A nanobody against Cardinium adenylate kinase

A protein surface that mixes greasy side chains with charged ones poses an awkward problem, because a binder must cover the first kind without stranding the second away from water. This site on adenylate kinase from Cardinium was such a surface, with leucines, isoleucines and acidic residues spread over helices, strands and loops.

The target sequence: MLNIILVGPPGSGKGTQAERMIQKYGFISIALGALLRQQIAENGANKSRIEAYINNGQLVPDDISFQIIRELIETKPSDESLLLDGFPRTIVQATFLDNCLVSYHAKIDGVILLDVPNVHLLKRLRERATIEARPDDQDDDKIKARMHIYQQKTLPMLNYYQHQNKLYRVDGTQAIDEVTKAIETIIDRLKL

The starting nanobody: QVQLQESGGGLVQAGGSLRLSCAAAGRLSSFARVGWFRQAPGKEREFVGTMTWNGGSTYYADSVKGRFIISRDNAKNTVYLQMNSLKPEDTAVYYCAATRTYDSKEDSYSYWGQGTQVTVSS

Co-folded model of the target and the binder:
Amino acid sequence: MLNIILVGPPGSGKGTQAERMIQKYGFISIALGALLRQQIAENGANKSRIEAYINNGQLVPDDISFQIIRELIETKPSDESLLLDGFPRTIVQATFLDNCLVSYHAKIDGVILLDVPNVHLLKRLRERATIEARPDDQDDDKIKARMHIYQQKTLPMLNYYQHQNKLYRVDGTQAIDEVTKAIETIIDRLKL
Amino acid sequence: QVQLQESGGGLVQAGGSLRLSCAAAGRLSSFARVGWFRQAPGKEREFVGTMTWNGGSTYYADSVKGRFIISRDNAKNTVYLQMNSLKPEDTAVYYCAATRTYDSKEDSYSYWGQGTQVTVSS
């Protein structure tokens, strides 16, 4: 059993790598964005609140996120591996996650960061805008908001796990297959 | 490698009921969702309904909502589709599918059964 957090800024290729990890290692995926969209599609009690935050590129309130994550962890068999994507994104969320897992004799075994310097992210964003006929102002504002959240909240959260010796940095500027190989090396060592 | 096998299909008159079963060789509790899809002749496969592994969250297509009920028996490692008030439009091959993601979209489902035929006569 391995419980892994996958972290990366917008445009880092995180989604592609998550799909490959699930396929190869059989992780149960906890992707907060997909869970929130599913709550909207199912007309959940928090639909309007969730839509307001997601549409503005903002983090949903912790009460919503914690309820969803706790329920999933409580129902997971103890021998199944988790891949967390999009949660935690803050120190408060990371502390909650660790405390929740301890109650089930589990822990985070590793945090894998797809490390892409800001200059590369800006280059990728400008190249996408050039390929599209005209950039949408609201798309740009949402991208900026996500990057701001990443820098202000998620980078400090990574230090929380670094002090636990759980942080593994992967050069996210490599080709997709090379990034995959680096991730597989980390997971395979953690399974020992 | 998980193998899924549907059973319980057959011929039924309109207004009748059938219960489909989906048995798995591996543990269904290893998945985020188990769902049902169907494909009528000459049509694309369509979503019917889905259930989380804890059995607490179900979601149905509008065309079957209120008539179809997904349930599971953890001891038998089996998911059921109870189909009530059947209509000729429900005639299709029904597929059980499983995913390790919480997305209910068809392309997120990686494990599929072979299907069972349901025919509803008028």

Residues are numbered sequentially along each chain, not by an antibody convention. All structures and effects described here came from computation, and none was measured at the bench.

At the outset, the nanobody's CDR3 crossed a target strand, with Arg100 pairing backbone to backbone with target Ser29 and Tyr102 resting on target Leu35 and Leu72. In CDR1, Arg27 and Arg33 made salt bridges to target Asp79 and Glu42, respectively. Each mutant was built on, and compared with, the current lead, initially this starting design.

In p.Trp53Met/p.Tyr102Gln, two aromatic residues were replaced: Trp53 in CDR2, which grazed target Thr75 and Lys76, and Tyr102, with its leucine contacts. The mutant was predicted to bind more weakly. No reliable pose emerged. A polar glutamine probably suited the leucines poorly, although either mutation could have been responsible.

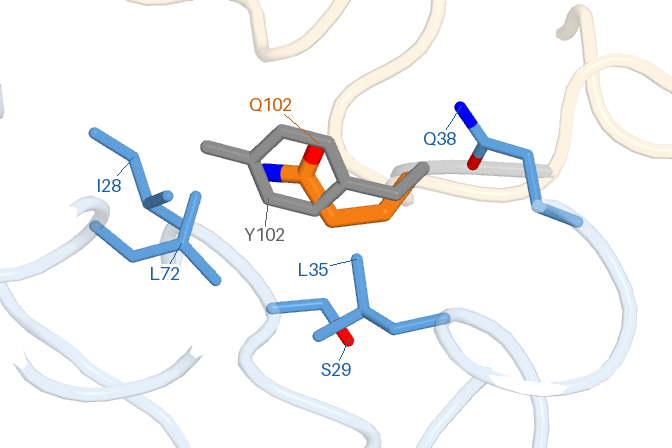
The p.Tyr102Gln site near target Leu35 and Leu72, with the old side chain gray, the new one orange and target residues blue. Dashes in these pictures mark polar contacts in a single prediction; the discussion ignores those that don't recur across predictions.

The mutation p.Asn54Asp put a charge on a CDR2 residue that lay against target Thr75. A weaker binder was expected, and its placement was uncertain. Since the two side chains are nearly identical in shape, the likely trouble was the negative charge, with target Glu71 nearby.

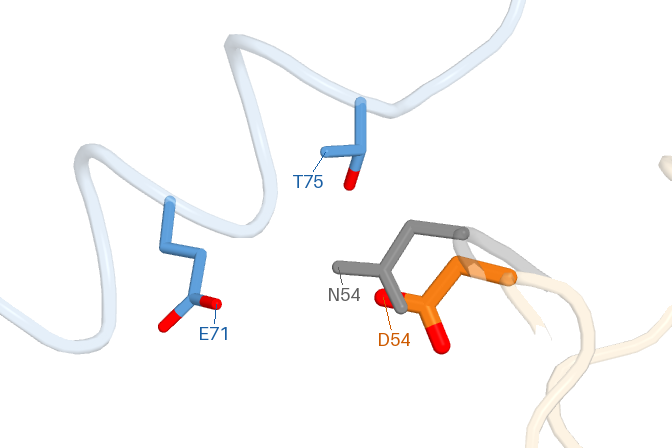
The p.Asn54Asp site with target Glu71 and Thr75.

With p.Arg33Tyr, a ring replaced the arginine that packed against target Gln38 and paired with Glu42. Binding was predicted to weaken. There was no dependable pose to inspect, but tyrosine cannot make a salt bridge, and Glu42 presumably lost its partner.

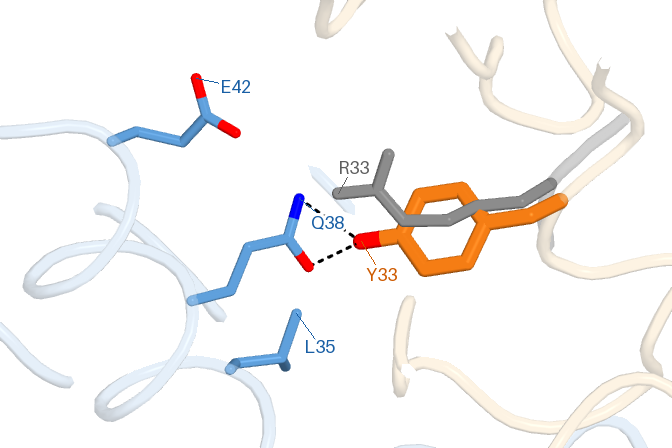
The p.Arg33Tyr site with target Leu35, Gln38 and Glu42.

In CDR3, p.Ser104Asp changed a serine that only brushed target Gln38. This mutant was expected to be a weaker binder and could not be placed with confidence. Repulsion from target Glu42, one helical turn beyond Gln38, was a plausible cause.

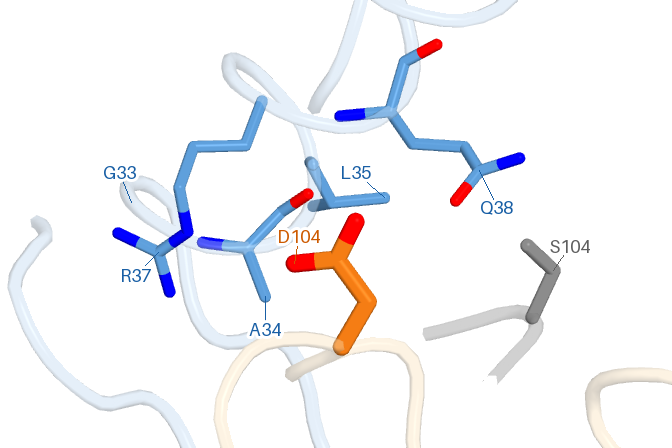
The p.Ser104Asp mutant superimposed on the lead's pose, near target Ala34, Arg37 and Gln38.

The pair p.Arg33Tyr/p.Thr101Lys again removed the arginine facing target Gln38 and Glu42, and also changed a CDR3 threonine that sat against target Ser29. It was predicted to bind more tightly and became the current lead. Lys101 formed a salt bridge with target Glu19 and packed against Ile22 and Ser29, while Tyr33 hydrogen-bonded to target Gln38. The nanobody's Trp53 and Tyr102 reached target Ile28, and Tyr102 gained a backbone hydrogen bond to target Ser29. Since Tyr33 alone had been unfavorable, the lysine evidently made the difference, probably by covering the isoleucine with its hydrocarbon stem while its tip met the acid.

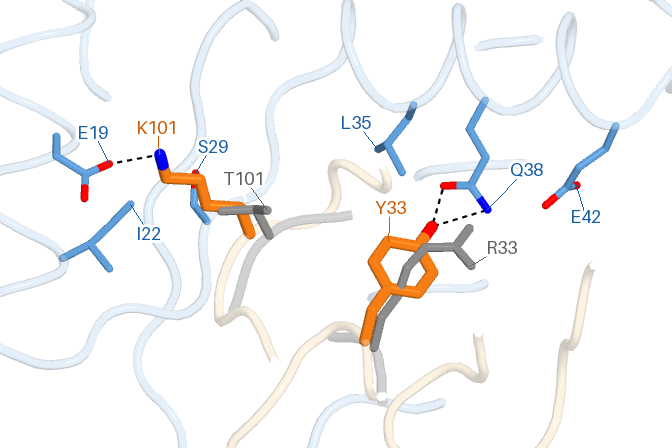
The p.Arg33Tyr/p.Thr101Lys sites with target Glu19, Ile22, Ser29, Gln38 and Glu42.

Next, p.Ser104Lys revisited the serine that skimmed target Gln38. The result was expected to be a stronger binder and took over as the current lead. Lys104 packed against target Gln38, hydrogen-bonded to it through its backbone and formed a salt bridge with Glu42. Some contacts of the nanobody's Tyr33, Trp53 and Tyr59 disappeared, but giving the glutamate a positive partner again apparently outweighed them, which also fitted the earlier aspartate result.

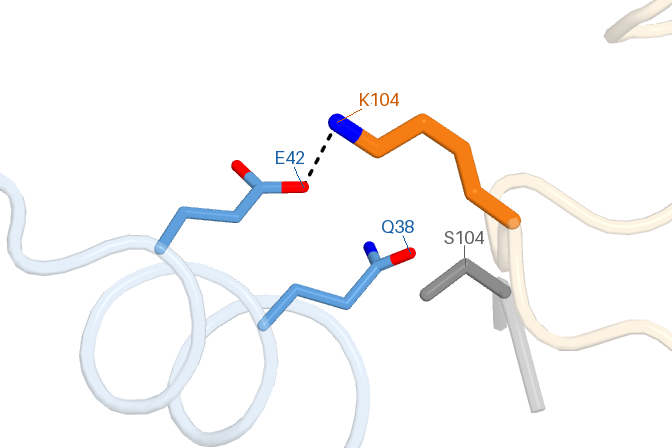
The p.Ser104Lys site with target Gln38 and Glu42.

The CDR1 mutation p.Phe31Asn replaced a ring that made only marginal contact with target Ile28. Much weaker binding was predicted, with no credible pose. So small a contact hardly explained this; the phenylalanine may have supported the shape of its own loop.

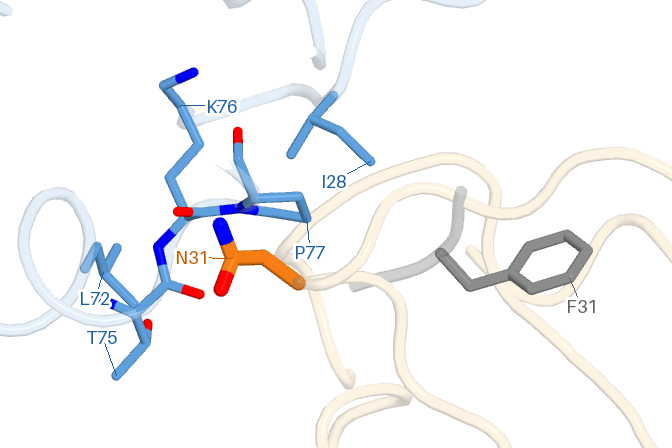
The p.Phe31Asn mutant superimposed on the lead's pose, near target Ile28, Leu72 and Pro77.

With p.Tyr102Phe, a hydroxyl was removed from the ring that by then packed against target Ile28, Ile30 and Leu72, its backbone bonded to target Ser29. The mutant was predicted to bind far more tightly and became the current lead. Phe102 kept those contacts and added target Leu35. The nanobody's Trp53 now packed against target Ile28 and Leu72 and hydrogen-bonded to Thr75, although Arg100 left target Ile28. Burying a hydroxyl among aliphatic side chains is costly, so its removal probably let both rings settle in.

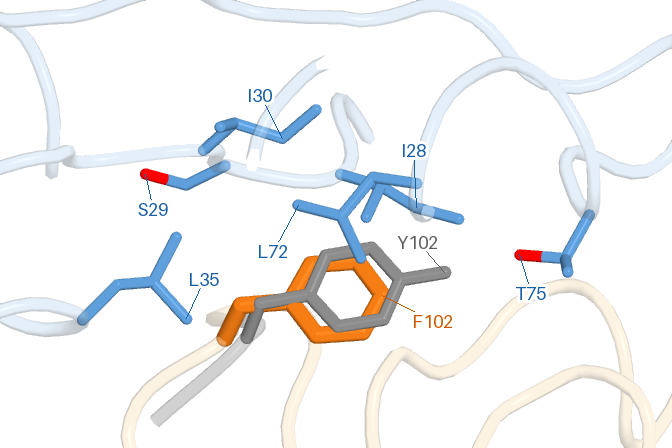
The p.Tyr102Phe site among target Ile28, Ser29, Ile30, Leu35 and Leu72.

In p.Arg27Pro/p.Phe31Ser, CDR1 gave up an arginine now bridging target Asp79 and Glu80, along with the phenylalanine at the edge of target Ile28. A far weaker binder was expected, and no trustworthy pose was found. Lost charge pairing, a constrained backbone and the missing ring could each have contributed.

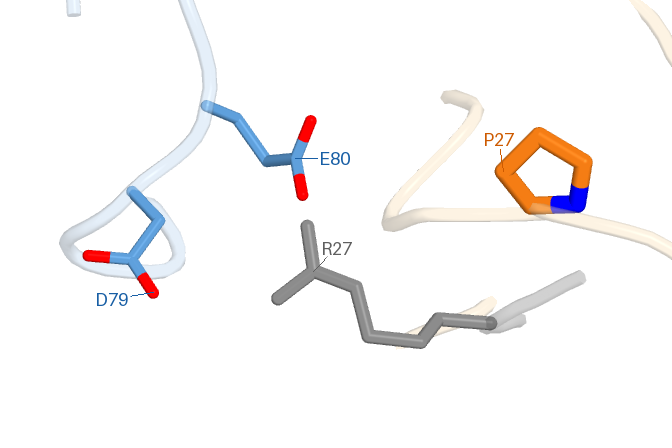
The p.Arg27Pro site superimposed on the lead's pose, with target Asp79 and Glu80.

The pair p.Ser30Phe/p.Lys105Arg altered a CDR1 serine lightly touching target Ile28 and Glu80 and a CDR3 lysine without a stable target contact. It was predicted to bind much more weakly. Phe30 merely grazed the same residues, and Arg105 brushed target Gln38. The nanobody's Trp53 lost target Leu72, while Ala32 and Arg100 gained contacts, so the interface offered no clear explanation for so large a drop.

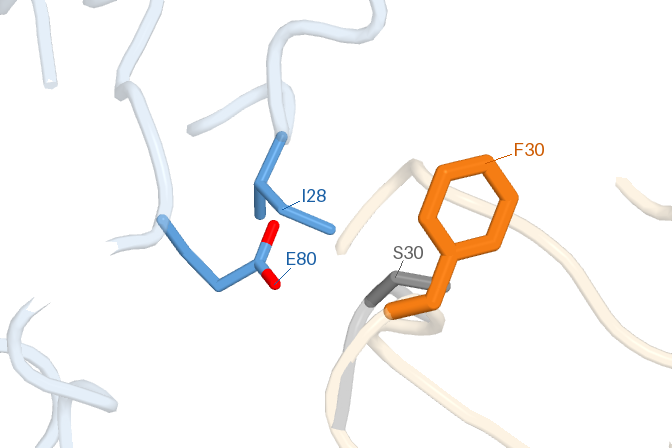
The p.Ser30Phe site with target Ile28 and Glu80.

In p.Arg27Asn/p.Phe102Leu, both the arginine paired with target Asp79 and Glu80 and the ring in the hydrophobic patch were exchanged. This was expected to be a much weaker binder. Asn27 made no salt bridge. Leu102 kept the backbone bond and touched target Ile30 and Leu72 but no longer Ile28 or Leu35, and the nanobody's Trp53 slipped off Leu72. Leucine seemed too small for the patch, though its effect could not be separated from the lost charge.

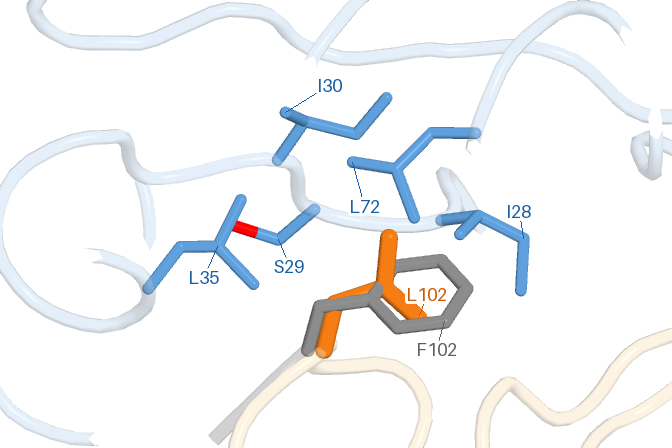
The p.Phe102Leu site with target Ile28, Ile30, Leu35 and Leu72.

The single mutation p.Phe102Ser removed the ring covering target Ile28, Ile30, Leu35 and Leu72. Predicted binding fell steeply, and no convincing pose remained. A small polar side chain presumably left that hydrophobic surface uncovered.

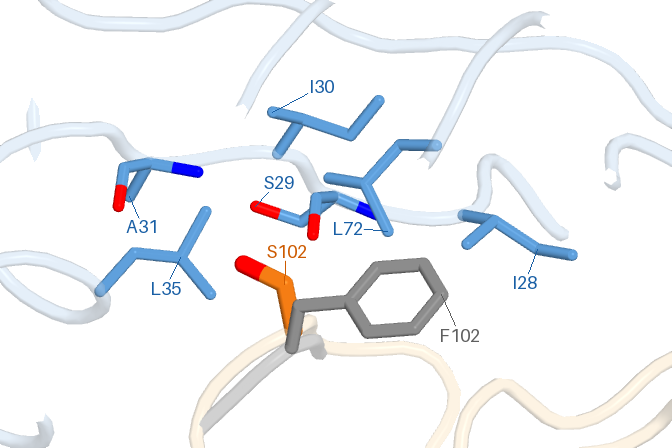
The p.Phe102Ser mutant superimposed on the lead's pose, among target Ile28, Ile30, Leu35 and Leu72.

With p.Arg27Lys, one base replaced another opposite target Asp79 and Glu80. The mutant was predicted to bind about as tightly as the current lead, which was retained. Lys27 paired only with Glu80, suggesting that a positive charge mattered more than arginine's particular shape.

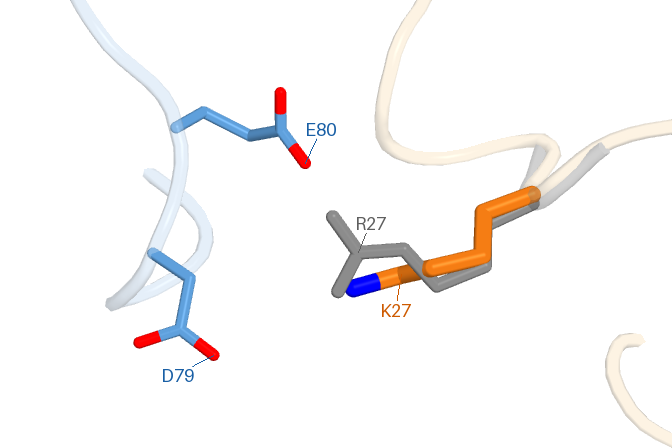
The p.Arg27Lys site with target Asp79 and Glu80.

In CDR1, p.Ala32Pro changed an alanine that scarcely reached target Ile28. A much weaker binder was expected. Pro32 did pack against Ile28, and the nanobody's Ser30 hydrogen-bonded to target Glu80. However, its Ser29 lost target Pro77, and Trp53 lost target Leu72 and Leu82. The rigid proline may have reshaped the loop and displaced the tryptophan.

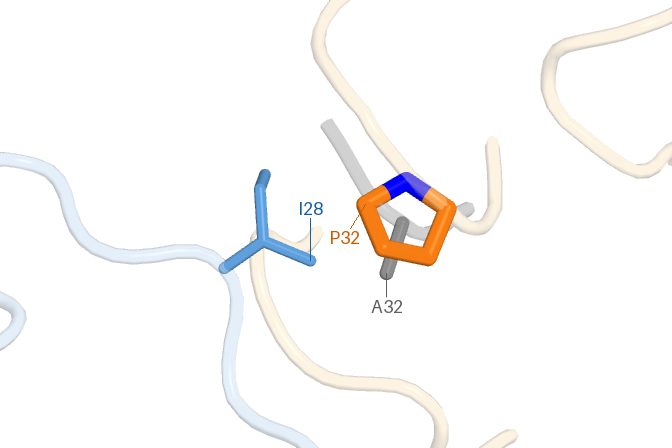
The p.Ala32Pro site with target Ile28.

The pair p.Arg27Glu/p.Lys105Tyr reversed the charge facing target Asp79 and Glu80 and replaced the lysine that had no lasting partner. It was predicted to bind more weakly. Glu27 lay close to target Glu80, Tyr105 only skimmed target Arg37, Gln38 and Ala41, and Trp53 lost target Leu72. Repulsion between the glutamates was a likely contributor, though it was not tested alone.

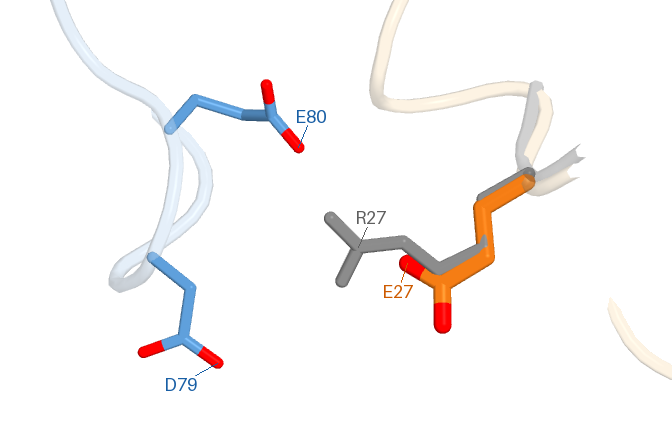
The p.Arg27Glu site with target Asp79 and Glu80.

In p.Trp53Asp/p.Arg100Val, two well-connected residues changed. Trp53 had packed against target Ile28, Leu72, Thr75, Lys76, Pro77 and Leu82, while Arg100 had lain on target Ile22 and Gly26 and bonded to the backbone of Gly26 and Ser29. The mutant was expected to be a far weaker binder. It adopted a different pose, with Asp53 making no consistent contact and Val100 against target Ile30, Ala34, Leu35 and Gln38. Losing both anchors together probably undid the original arrangement.

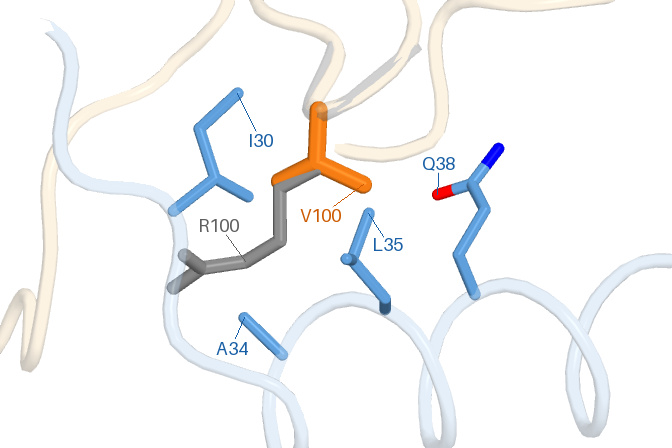
The p.Arg100Val site, with the old binder superimposed on the mutant's pose, near target Ile30, Ala34, Leu35 and Gln38.

With p.Lys101Gly/p.Phe102Tyr, CDR3 lost the lysine paired with target Glu19 and regained a hydroxyl on the ring in the hydrophobic patch. Far weaker binding was predicted, and the pose was unresolved. Tyrosine was already the poorer choice here, but it had supported a defined pose, so glycine probably added damage by removing the salt bridge and loosening the loop.

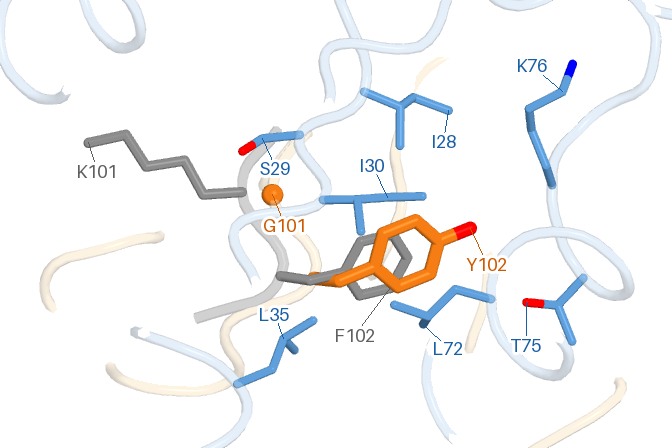
The p.Lys101Gly/p.Phe102Tyr sites near target Ile28, Ser29, Ile30, Leu35 and Leu72.

The pair p.Ala32Lys/p.Lys104Ser enlarged the alanine beside target Ile28 and removed the lysine contacting target Gln38 and Glu42. It was expected to be a much weaker binder and had no reliable placement. Serine gave back an earlier gain, and Lys32 may also have crowded a nonpolar spot.

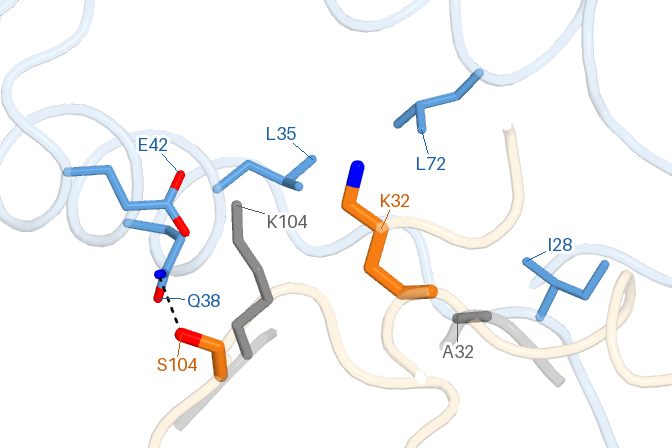
The p.Ala32Lys/p.Lys104Ser sites with target Ile28, Gln38 and Glu42.

The best design overall was therefore p.Arg33Tyr/p.Thr101Lys/p.Tyr102Phe/p.Ser104Lys, which had a confidently modelled interface and was predicted to bind far more tightly than the starting nanobody.

Its sequence: QVQLQESGGGLVQAGGSLRLSCAAAGRLSSFAYVGWFRQAPGKEREFVGTMTWNGGSTYYADSVKGRFIISRDNAKNTVYLQMNSLKPEDTAVYYCAATRKFDKKEDSYSYWGQGTQVTVSS

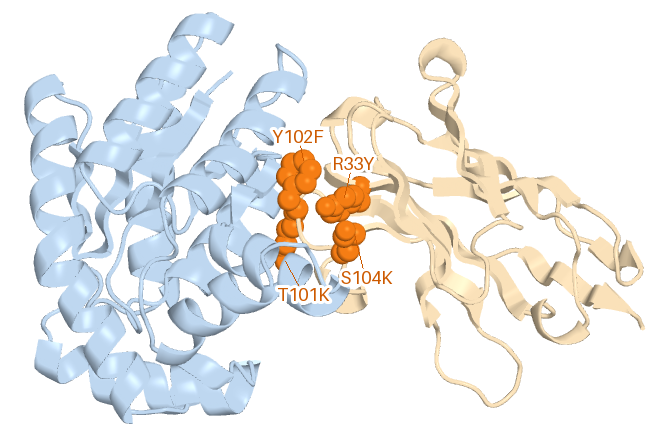
The final complex, with the target pale blue, the nanobody pale orange and side chains that differ from the start as orange spheres.

The predictions favored a hydrophobic center flanked by positive charges. At the center, nanobody position 102 did best as phenylalanine, covering target Ile28, Ile30, Leu35 and Leu72, with Trp53 packed alongside. The backbones of Arg100 and Phe102 held CDR3 against target Ser29. Trp53 and Arg100 were changed only in paired mutations, so their importance rested mainly on their contacts.

Around the edge, the models favored lysine at nanobody position 101 for target Glu19, lysine at 104 for target Glu42, and arginine or lysine at 27 for target Glu80. They argued against a hydroxyl or a small side chain at nanobody position 102, against acids at 54, 104 and probably 27, and against disturbing Phe31 or Ala32 in CDR1, even though both made little contact with the target.